# Case Study: A Minibinder on the Strand Edge of MutT

The binder covers an exposed strand edge on MutT protein from the Parcubacteria group, together with the oily residues beside it, part of a neighboring helix and a few loops. MutT enzymes clear oxidized guanine nucleotides before they can be built into DNA. The binder is a 74-residue minibinder that meets this surface with one helix and one strand.

Target, MutT protein: MKEYLGVAAIIVYDRKLLLMLRDNFARRHPGRWALVGGKLEPGENFDAAIRRELKEEIGIVPEQLVEIAEYAHIDPDAAGKWSKFYFSVLTKDEYDKINKGEEGEKIDFFSIEELADLNPVGLILQNPERLEILKKMITTQKPISGL

Starting binder: ETPEDRELMNLILRMLMKMKAEVKAEHPEDNDLKVTGEYFKSGGEETNTVTVFTEERIYRKKTYKVKDLPEILA

The predicted pose of the binder on its target:
């Protein structure tokens, strides 16, 4: 039985990665930089969830938004986890329309060189092999399936 | 959750229960036997895999192509 359903997005503009700084009082990853995204609401599908999270967190929903990875951890004796990961390269118009939602959270774009000192968190960003694939997507501004 | 997602979950859970029963028969003294499935989509459906393994003590770990699960469980 799945008890956690989540979505996250790799958003790129001008070869920089969009990250969100979690509030110090956030339940997940307090005070850390992570991919934009969140948990599905009851009855919501993954595609609806990522679109809702992006509108809430950065004020826009990118025109091109493609699924590049899916992860599931299944344990019949405990809560399971199922997550989908999306990718988009913003247009200039989309980039110009980005806005910070609420006062307690920050978003910003980071170069690959800046990521090392930032120590971002998450299934992709904390896995060395997946991080290298992510860096290629940032550099080429093209999706790579199979993280 | 789509019908396809539910079917995939059910197939994986059946594989977990199958492995748990097989390993329990081989190691009846282990009262803390746990089995886990990790699925990571790698592109096309034909290359998607799930790895099923025992935890805490690794008695068995196997990787299956998702497309093969219905026949294995039949």
């Amino acid at each position: 039985m799945k008890e956690y359903l989540g979505v996250a997005a790799i958003i790129v503009y001008d070869r920089k990665l969009l990250l969100m700084l979690r509030d110090n009082f956030a339940r997940r990853h307090p005070g850390r930089w992570a991919l934009v995204g969140g948990k599905l609401e009851p009855g919501e599908n993954f595609d609806a969830a990522i679109r809702r999270e992006l509108k809430e967190e950065i004020g826009i929903v990118p025109e091109q938004l493609v699924e590049i990875a899916e992860y599931a951890h299944i344990d019949p004796d405990a809560a399971g986890k199922w997550s989908k990961f999306y990718f988009s390269v913003l247009t200039k118009d989309e980039y110009d329309k980005i806005n910070k939602g609420e006062e307690g959270e920050k978003i910003d774009f980071f170069s690959i060189e800046e990521l090392a000192d930032l120590n971002p968190v998450g299934l992709i960003l904390q896995n060395p092999e997946r991080l290298e694939i992510l860096k290629k997507m940032i550099t080429t501004q093209k999706p790579i399936s199979g993280l | 959750e789509t019908p396809e997602d539910r079917e995939l979950m059910n197939l994986i859970l059946r594989m977990l229960m199958k492995m748990k029963a097989e390993v329990k028969a081989e190691h009846p003294e282990d009262n803390d036997l746990k089995v886990t499935g990790e699925y990571f989509k790698s592109g096309g459906e034909e290359t998607n895999t799930v790895t099923v393994f025992t935890e805490e003590r690794i008695y068995r770990k196997k990787t299956y192509k998702v497309k093969d699960l219905p026949e294995i469980l039949a």

The binder's first strand lies along the target's strand edge. Its Gly37, Tyr39 and Lys41 pair backbone to backbone with target Ile74, Ala72 and Glu70. Its first helix sets Leu8, Met9, Ile12, Leu13 and Leu16 against target residues that include Trp82, Ile74 and Pro76. All structures here, and every shift in binding, come from computation and not from experiment.

## 1. Positions 13 and 39

The first candidate carries isoleucine in place of Leu13 and glutamine in place of Tyr39. The pair is predicted to be deleterious, so the starting design remains the current lead. There, helix residue Leu13 rests on target Ile74 and Pro76, while strand residue Tyr39 covers Glu70 and Ala72. The variant's own contacts cannot be read reliably. Glutamine lacks the aromatic ring of tyrosine, a plausible cost, but the two substitutions are not separated.

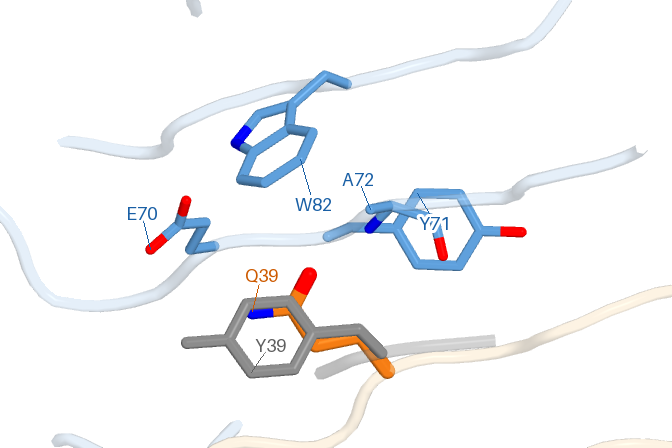
Glutamine in place of binder Tyr39, near target Glu70, Tyr71, Ala72 and Trp82; old side chain gray, new one orange, target residues blue. Only one of the repeated predictions is pictured each time, with dashes for its possible hydrogen bonds; the description keeps to bonds found in a majority of the models.

## 2. Positions 36 and 40

Here asparagine stands in place of both Thr36 and Phe40, on the binder's first strand. Binding is predicted to weaken, and the lead is unchanged. In the lead, Thr36 touches target His73, and Phe40 lies against Ala69, Tyr71, Arg130 and Leu147. Asparagine is polar and smaller than phenylalanine, so it probably suits this largely hydrophobic contact poorly. How much Thr36 matters stays open.

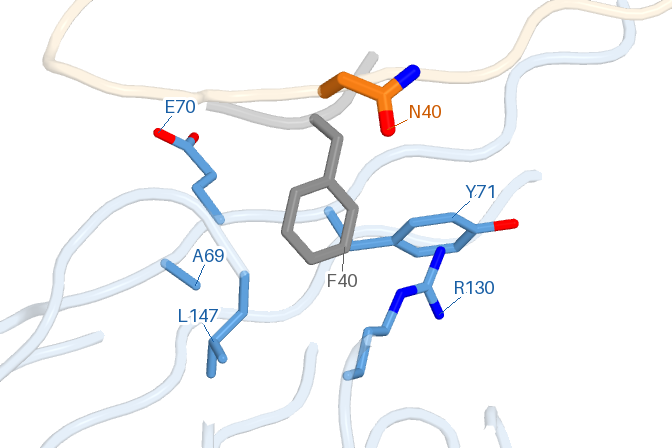
Asparagine in place of binder Phe40, near target Ala69, Glu70, Tyr71, Arg130 and Leu147.

## 3. Position 37

A single substitution, phenylalanine in place of Gly37, is predicted to be deleterious and is not kept. Gly37 sits mid-strand, where its backbone hydrogen-bonds with the backbone of target Ile74. Glycine has no side chain to accommodate; a bulky ring may disturb this close pairing, though the model gives no dependable view of the new arrangement.

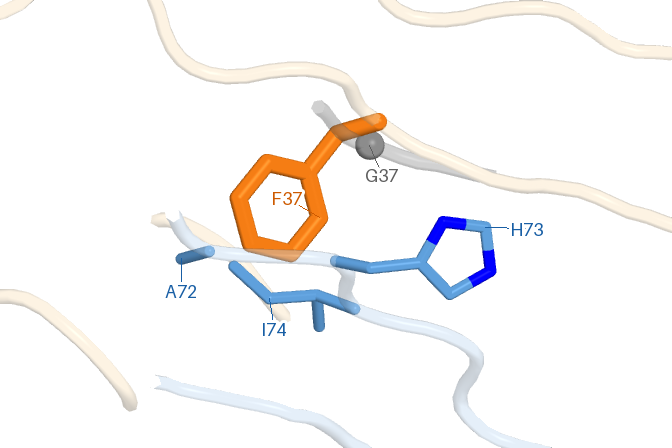
Phenylalanine in place of binder Gly37, near target Ala72, His73 and Ile74.

## 4. Position 40

Valine in place of Phe40, tested alone, is predicted to weaken binding, leaving the lead as it was. The phenylalanine reaches target Ala69, Tyr71, Arg130 and Leu147. Valine is also hydrophobic but much smaller, so it likely fills less of that space. Its actual contacts are uncertain.

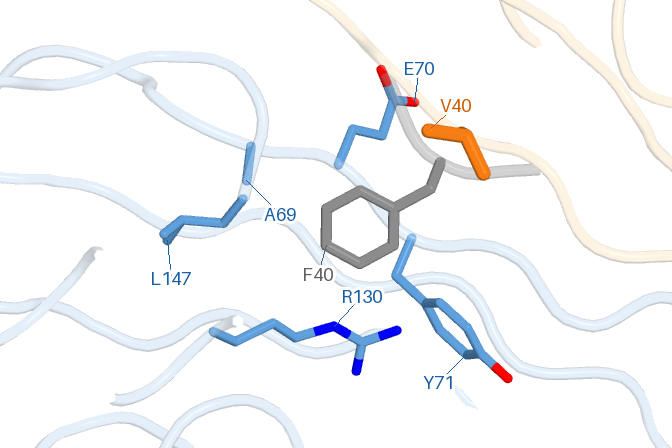
Valine in place of binder Phe40, near target Ala69, Glu70, Tyr71, Arg130 and Leu147.

## 5. Positions 34 and 39

This candidate combines glutamine in place of Lys34 with threonine in place of Tyr39. Together they are predicted to be deleterious, and neither is carried forward. Lys34 makes only marginal contact with target Asp77, whereas Tyr39 covers Glu70 and Ala72. Threonine, like the glutamine tried earlier, removes the aromatic ring, which may explain part of the loss; glutamine at position 34 also gives up a positive charge near an acidic residue.

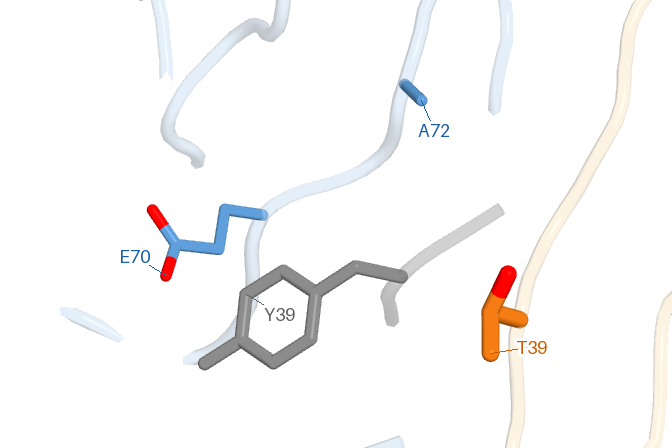
Threonine in place of binder Tyr39, near target Glu70 and Ala72.

## 6. Positions 39 and 40

Two neighbors change at once: glutamine in place of Tyr39 and methionine in place of Phe40. The prediction is weaker binding, and the lead stands. Tyr39 and Phe40 together touch target residues from Ala69 to Ala72, plus Arg130 and Leu147. Methionine remains hydrophobic, so the polar glutamine is a reasonable suspect, but this candidate cannot assign the blame.

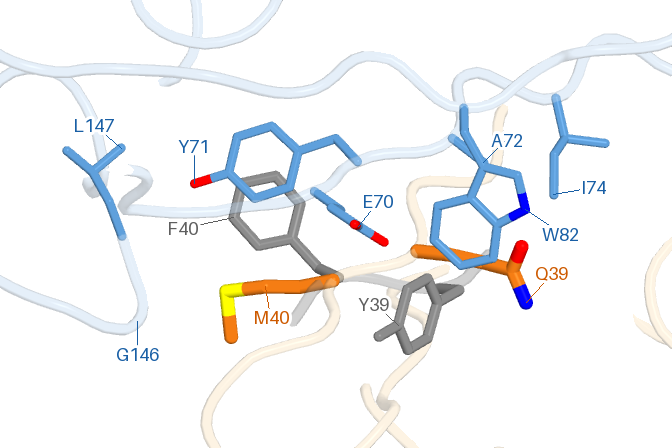
Glutamine in place of binder Tyr39 and methionine in place of Phe40, near target Glu70, Tyr71, Ala72, Ile74, Trp82, Gly146 and Leu147.

## 7. Position 40 again

With histidine in place of Phe40 as the only substitution, the candidate is predicted to be deleterious and is set aside. The original ring lies against target Ala69, Tyr71, Arg130 and Leu147. Histidine keeps an aromatic ring but is more polar, which suggests that aromaticity alone does not satisfy this site. No trustworthy new contacts are available to test the idea.

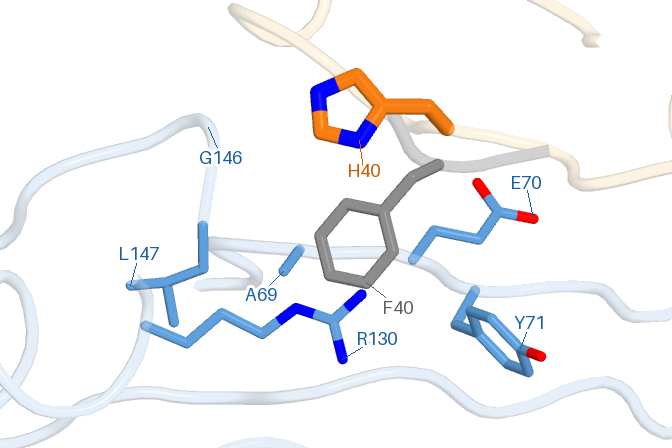
Histidine in place of binder Phe40, near target Ala69, Glu70, Tyr71, Arg130, Gly146 and Leu147.

## 8. Positions 5 and 10

On the binder's first helix, glutamate replaces Asp5 and serine replaces Asn10. The pair is predicted to be beneficial, and both substitutions enter the current lead. Asp5 had been near target Glu70, a like charge; Glu5 has no steady contact, and position 10 has none before or after. Elsewhere, Lys34 gains a salt bridge with target Asp75 and Ser42 now meets Gly146, while Lys20 loses its salt bridge with Asp77, and Leu13 and Tyr39 each lose a contact. These mixed changes do not clearly explain the gain.

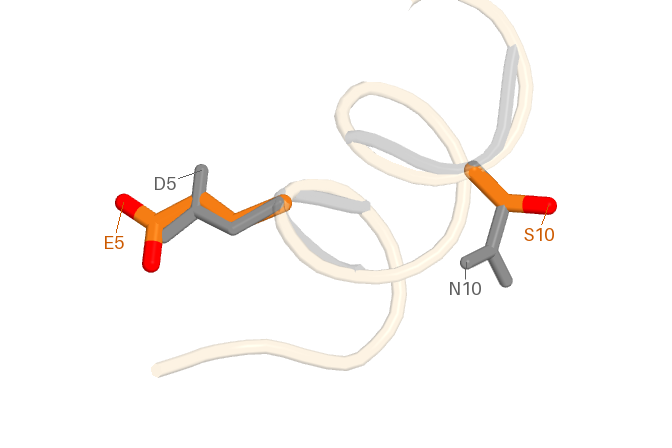
Glutamate in place of binder Asp5 and serine in place of Asn10; no target residue is close enough to be drawn.

## 9. Positions 34 and 42

Arginine now takes the place of both Lys34 and Ser42. The combination is predicted to be strongly deleterious, and the lead does not change. In that lead, Lys34 forms a salt bridge with target Asp75, and Ser42, near the end of the strand, touches Gly146. Arginine at position 34 preserves the positive charge, so the new charge at position 42 is the likelier problem, though the pair was not split.

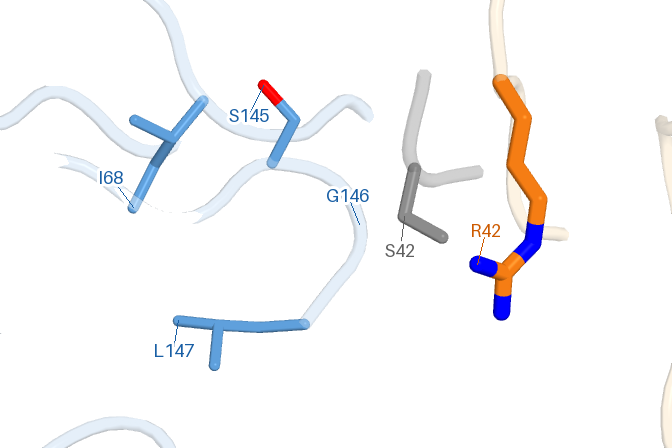
Arginine in place of binder Ser42, near target Ile68, Ser145, Gly146 and Leu147.

## 10. Positions 16 and 38

Methionine in place of Leu16 and aspartate in place of Glu38 are predicted, as a pair, to weaken binding; the lead is retained. Leu16 rests on target Pro76 from the helix. Glu38, on the strand, contacts Tyr71 and hydrogen-bonds to it. Aspartate has the same charge but a shorter side chain, so it may not reach as well. Methionine's share is unknown.

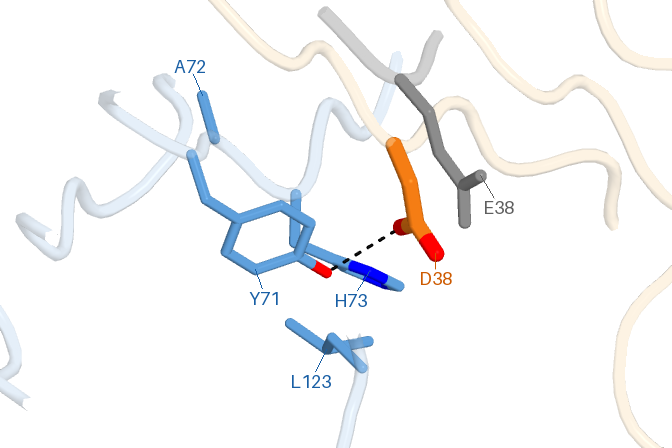
Aspartate in place of binder Glu38, near target Tyr71, Ala72, His73 and Leu123.

## 11. Positions 9 and 38

Next come tyrosine in place of Met9 and phenylalanine in place of Glu38, predicted together to be strongly deleterious and not adopted. Met9 sits on the helix against target Ile74 and Trp82, and Glu38 hydrogen-bonds to Tyr71. Phenylalanine's side chain cannot form such a hydrogen bond, one possible reason for the loss. The contribution of tyrosine at position 9 cannot be isolated.

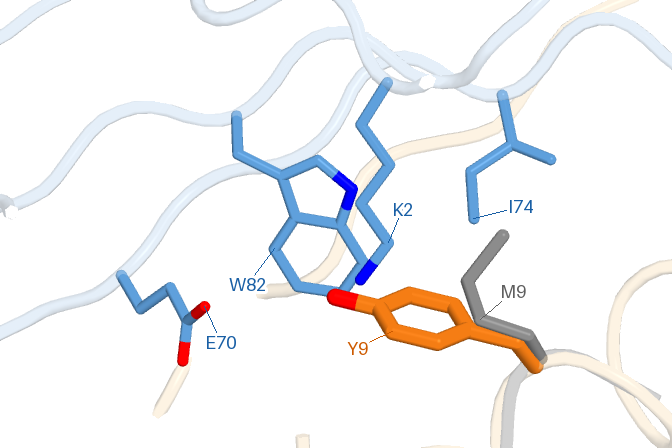
Tyrosine in place of binder Met9, near target Lys2, Glu70, Ile74 and Trp82.

## 12. Positions 37 and 38

Arginine in place of Gly37 joins methionine in place of Glu38. A large weakening of binding is predicted, and the lead persists. Gly37 pairs through its backbone with target Ile74, and Glu38 hydrogen-bonds to Tyr71. Arginine adds a long, charged side chain where there was none, which may hinder the pairing, while methionine removes a negative charge. The two effects remain entangled.

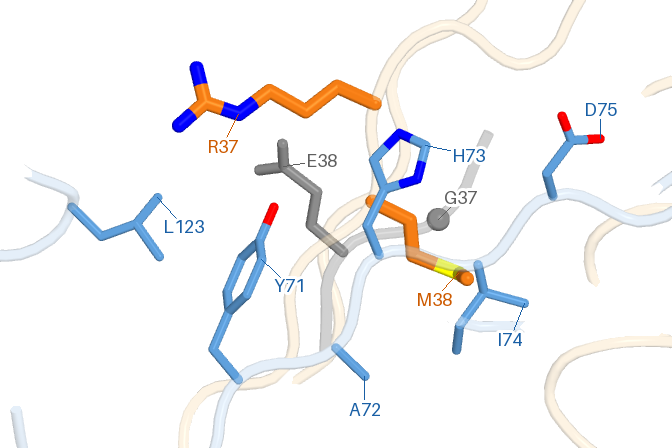
Arginine in place of binder Gly37 and methionine in place of Glu38, near target Tyr71, Ala72, His73, Ile74, Asp75 and Leu123.

## 13. Position 42

Tyrosine in place of Ser42, a lone substitution, is predicted to be strongly beneficial and becomes part of the current lead. Serine touched only target Gly146. Tyr42 lies against Ile68, Ala69, Ile124, Arg130, Ile133 and Met137, and its side chain hydrogen-bonds to the backbone of Arg130 and Leu134. A large aromatic side chain with a polar hydroxyl probably suits this mostly hydrophobic pocket with polar backbone groups within reach.

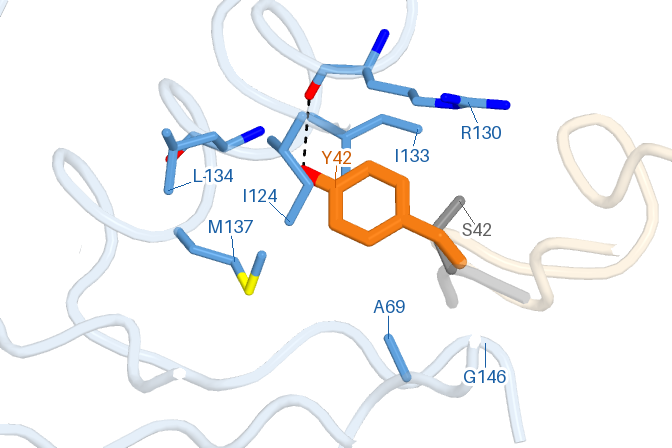
Tyrosine in place of binder Ser42, near target Ala69, Ile124, Arg130, Ile133, Leu134, Met137 and Gly146.

## 14. Positions 38 and 42

Arginine is placed in both positions, replacing Glu38 and Tyr42. This is predicted to be strongly deleterious, and the lead keeps its glutamate and tyrosine. Glu38 contacts target Tyr71 and His73; Tyr42 fills the pocket just described. Arginine at position 42 would bring a positive charge close to target Arg130, a likely source of repulsion, but the substitution at position 38 may contribute too.

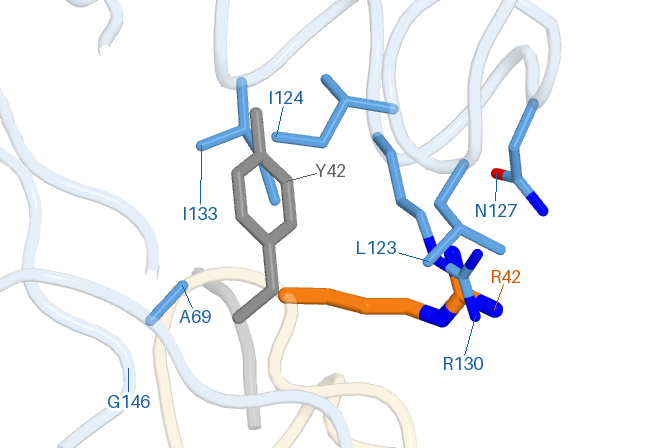
Arginine in place of binder Tyr42, near target Ala69, Leu123, Ile124, Asn127, Arg130, Ile133 and Gly146.

## 15. Positions 30 and 53

Isoleucine in place of Asp30, in a loop, and tyrosine in place of Phe53, on the second strand, are predicted to be beneficial as a pair. Both join the current lead. Neither new residue has a steady target contact, and Phe53 had only grazed His73. Meanwhile Met17 and Val35 gain contact with target Pro76, and Thr36 exchanges its contact with His73 for a side-chain hydrogen bond to the backbone of Ile74. Why these distant substitutions help is not evident from the contacts.

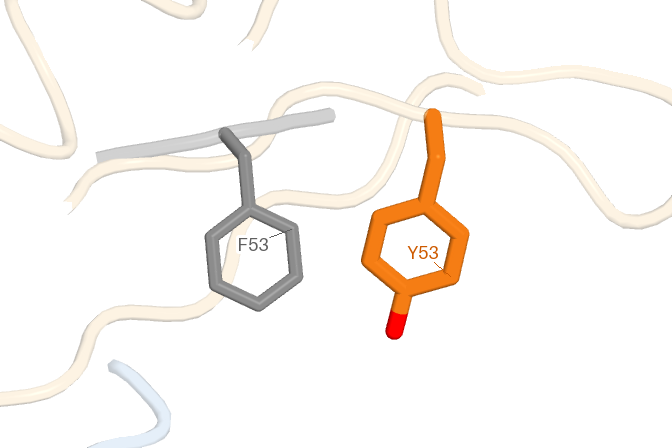
Tyrosine in place of binder Phe53; no target residue is close enough to be drawn.

## 16. Positions 16 and 40

Phenylalanine in place of Leu16 and leucine in place of Phe40 are predicted to be neutral together, so the lead is left as it is. Phe16 reaches target Ile74 as well as Pro76. Leu40 keeps Tyr71 and Arg130 but gives up Glu70, Phe85 and Ile124. A gain on the helix may offset a loss on the strand, or both effects may be small.

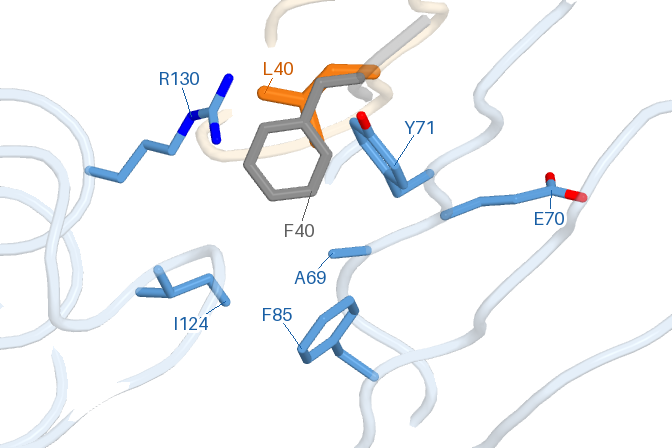
Leucine in place of binder Phe40, near target Ala69, Glu70, Tyr71, Phe85, Ile124 and Arg130.

## The resulting design

The best design overall is the lead set by candidate 15, with Glu5, Ser10, Ile30, Tyr42 and Tyr53. It is predicted to bind much more strongly than the starting design.

Final binder: ETPEERELMSLILRMLMKMKAEVKAEHPEINDLKVTGEYFKYGGEETNTVTVYTEERIYRKKTYKVKDLPEILA

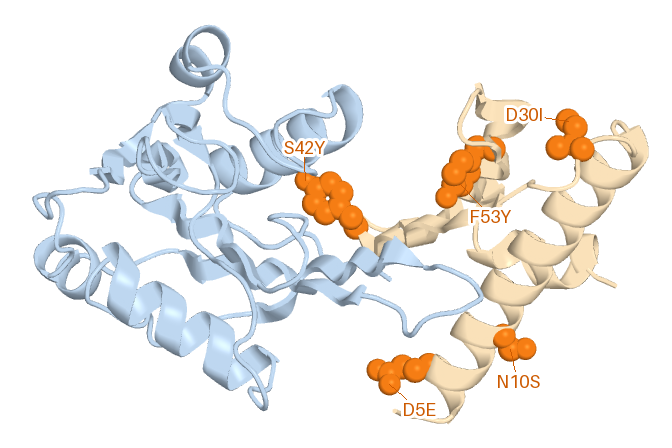
The whole final complex, target pale blue and binder pale orange, with side chains that differ from the start as orange spheres.

## What this target wants from a binder

The predictions favor a binder strand that pairs with the target's edge from Glu70 to Ile74, flanked by a helix with hydrophobic side chains facing Ile74, Pro76 and Trp82. Position 42 gives the clearest lesson: tyrosine is strongly favored over serine, while arginine appears only in poor combinations.

Position 40 favors a bulky hydrophobic side chain. Valine and histidine each weaken predicted binding alone; leucine is tolerated alongside Phe16. Position 37 favors glycine, since phenylalanine alone is unfavorable and arginine fares badly in company.

Other lessons are softer. Tyrosine at position 39 and glutamate at position 38 look worth keeping, but every replacement there was tested with a partner. On the helix, Met9 and Leu13 were likewise never tested alone, and Leu16 may tolerate phenylalanine. Glu5 still lies near target Glu70, a like charge that remains unresolved. The predictions advise against bulk at position 37, polar replacements at position 40 and, more tentatively, positive charge beside Arg130.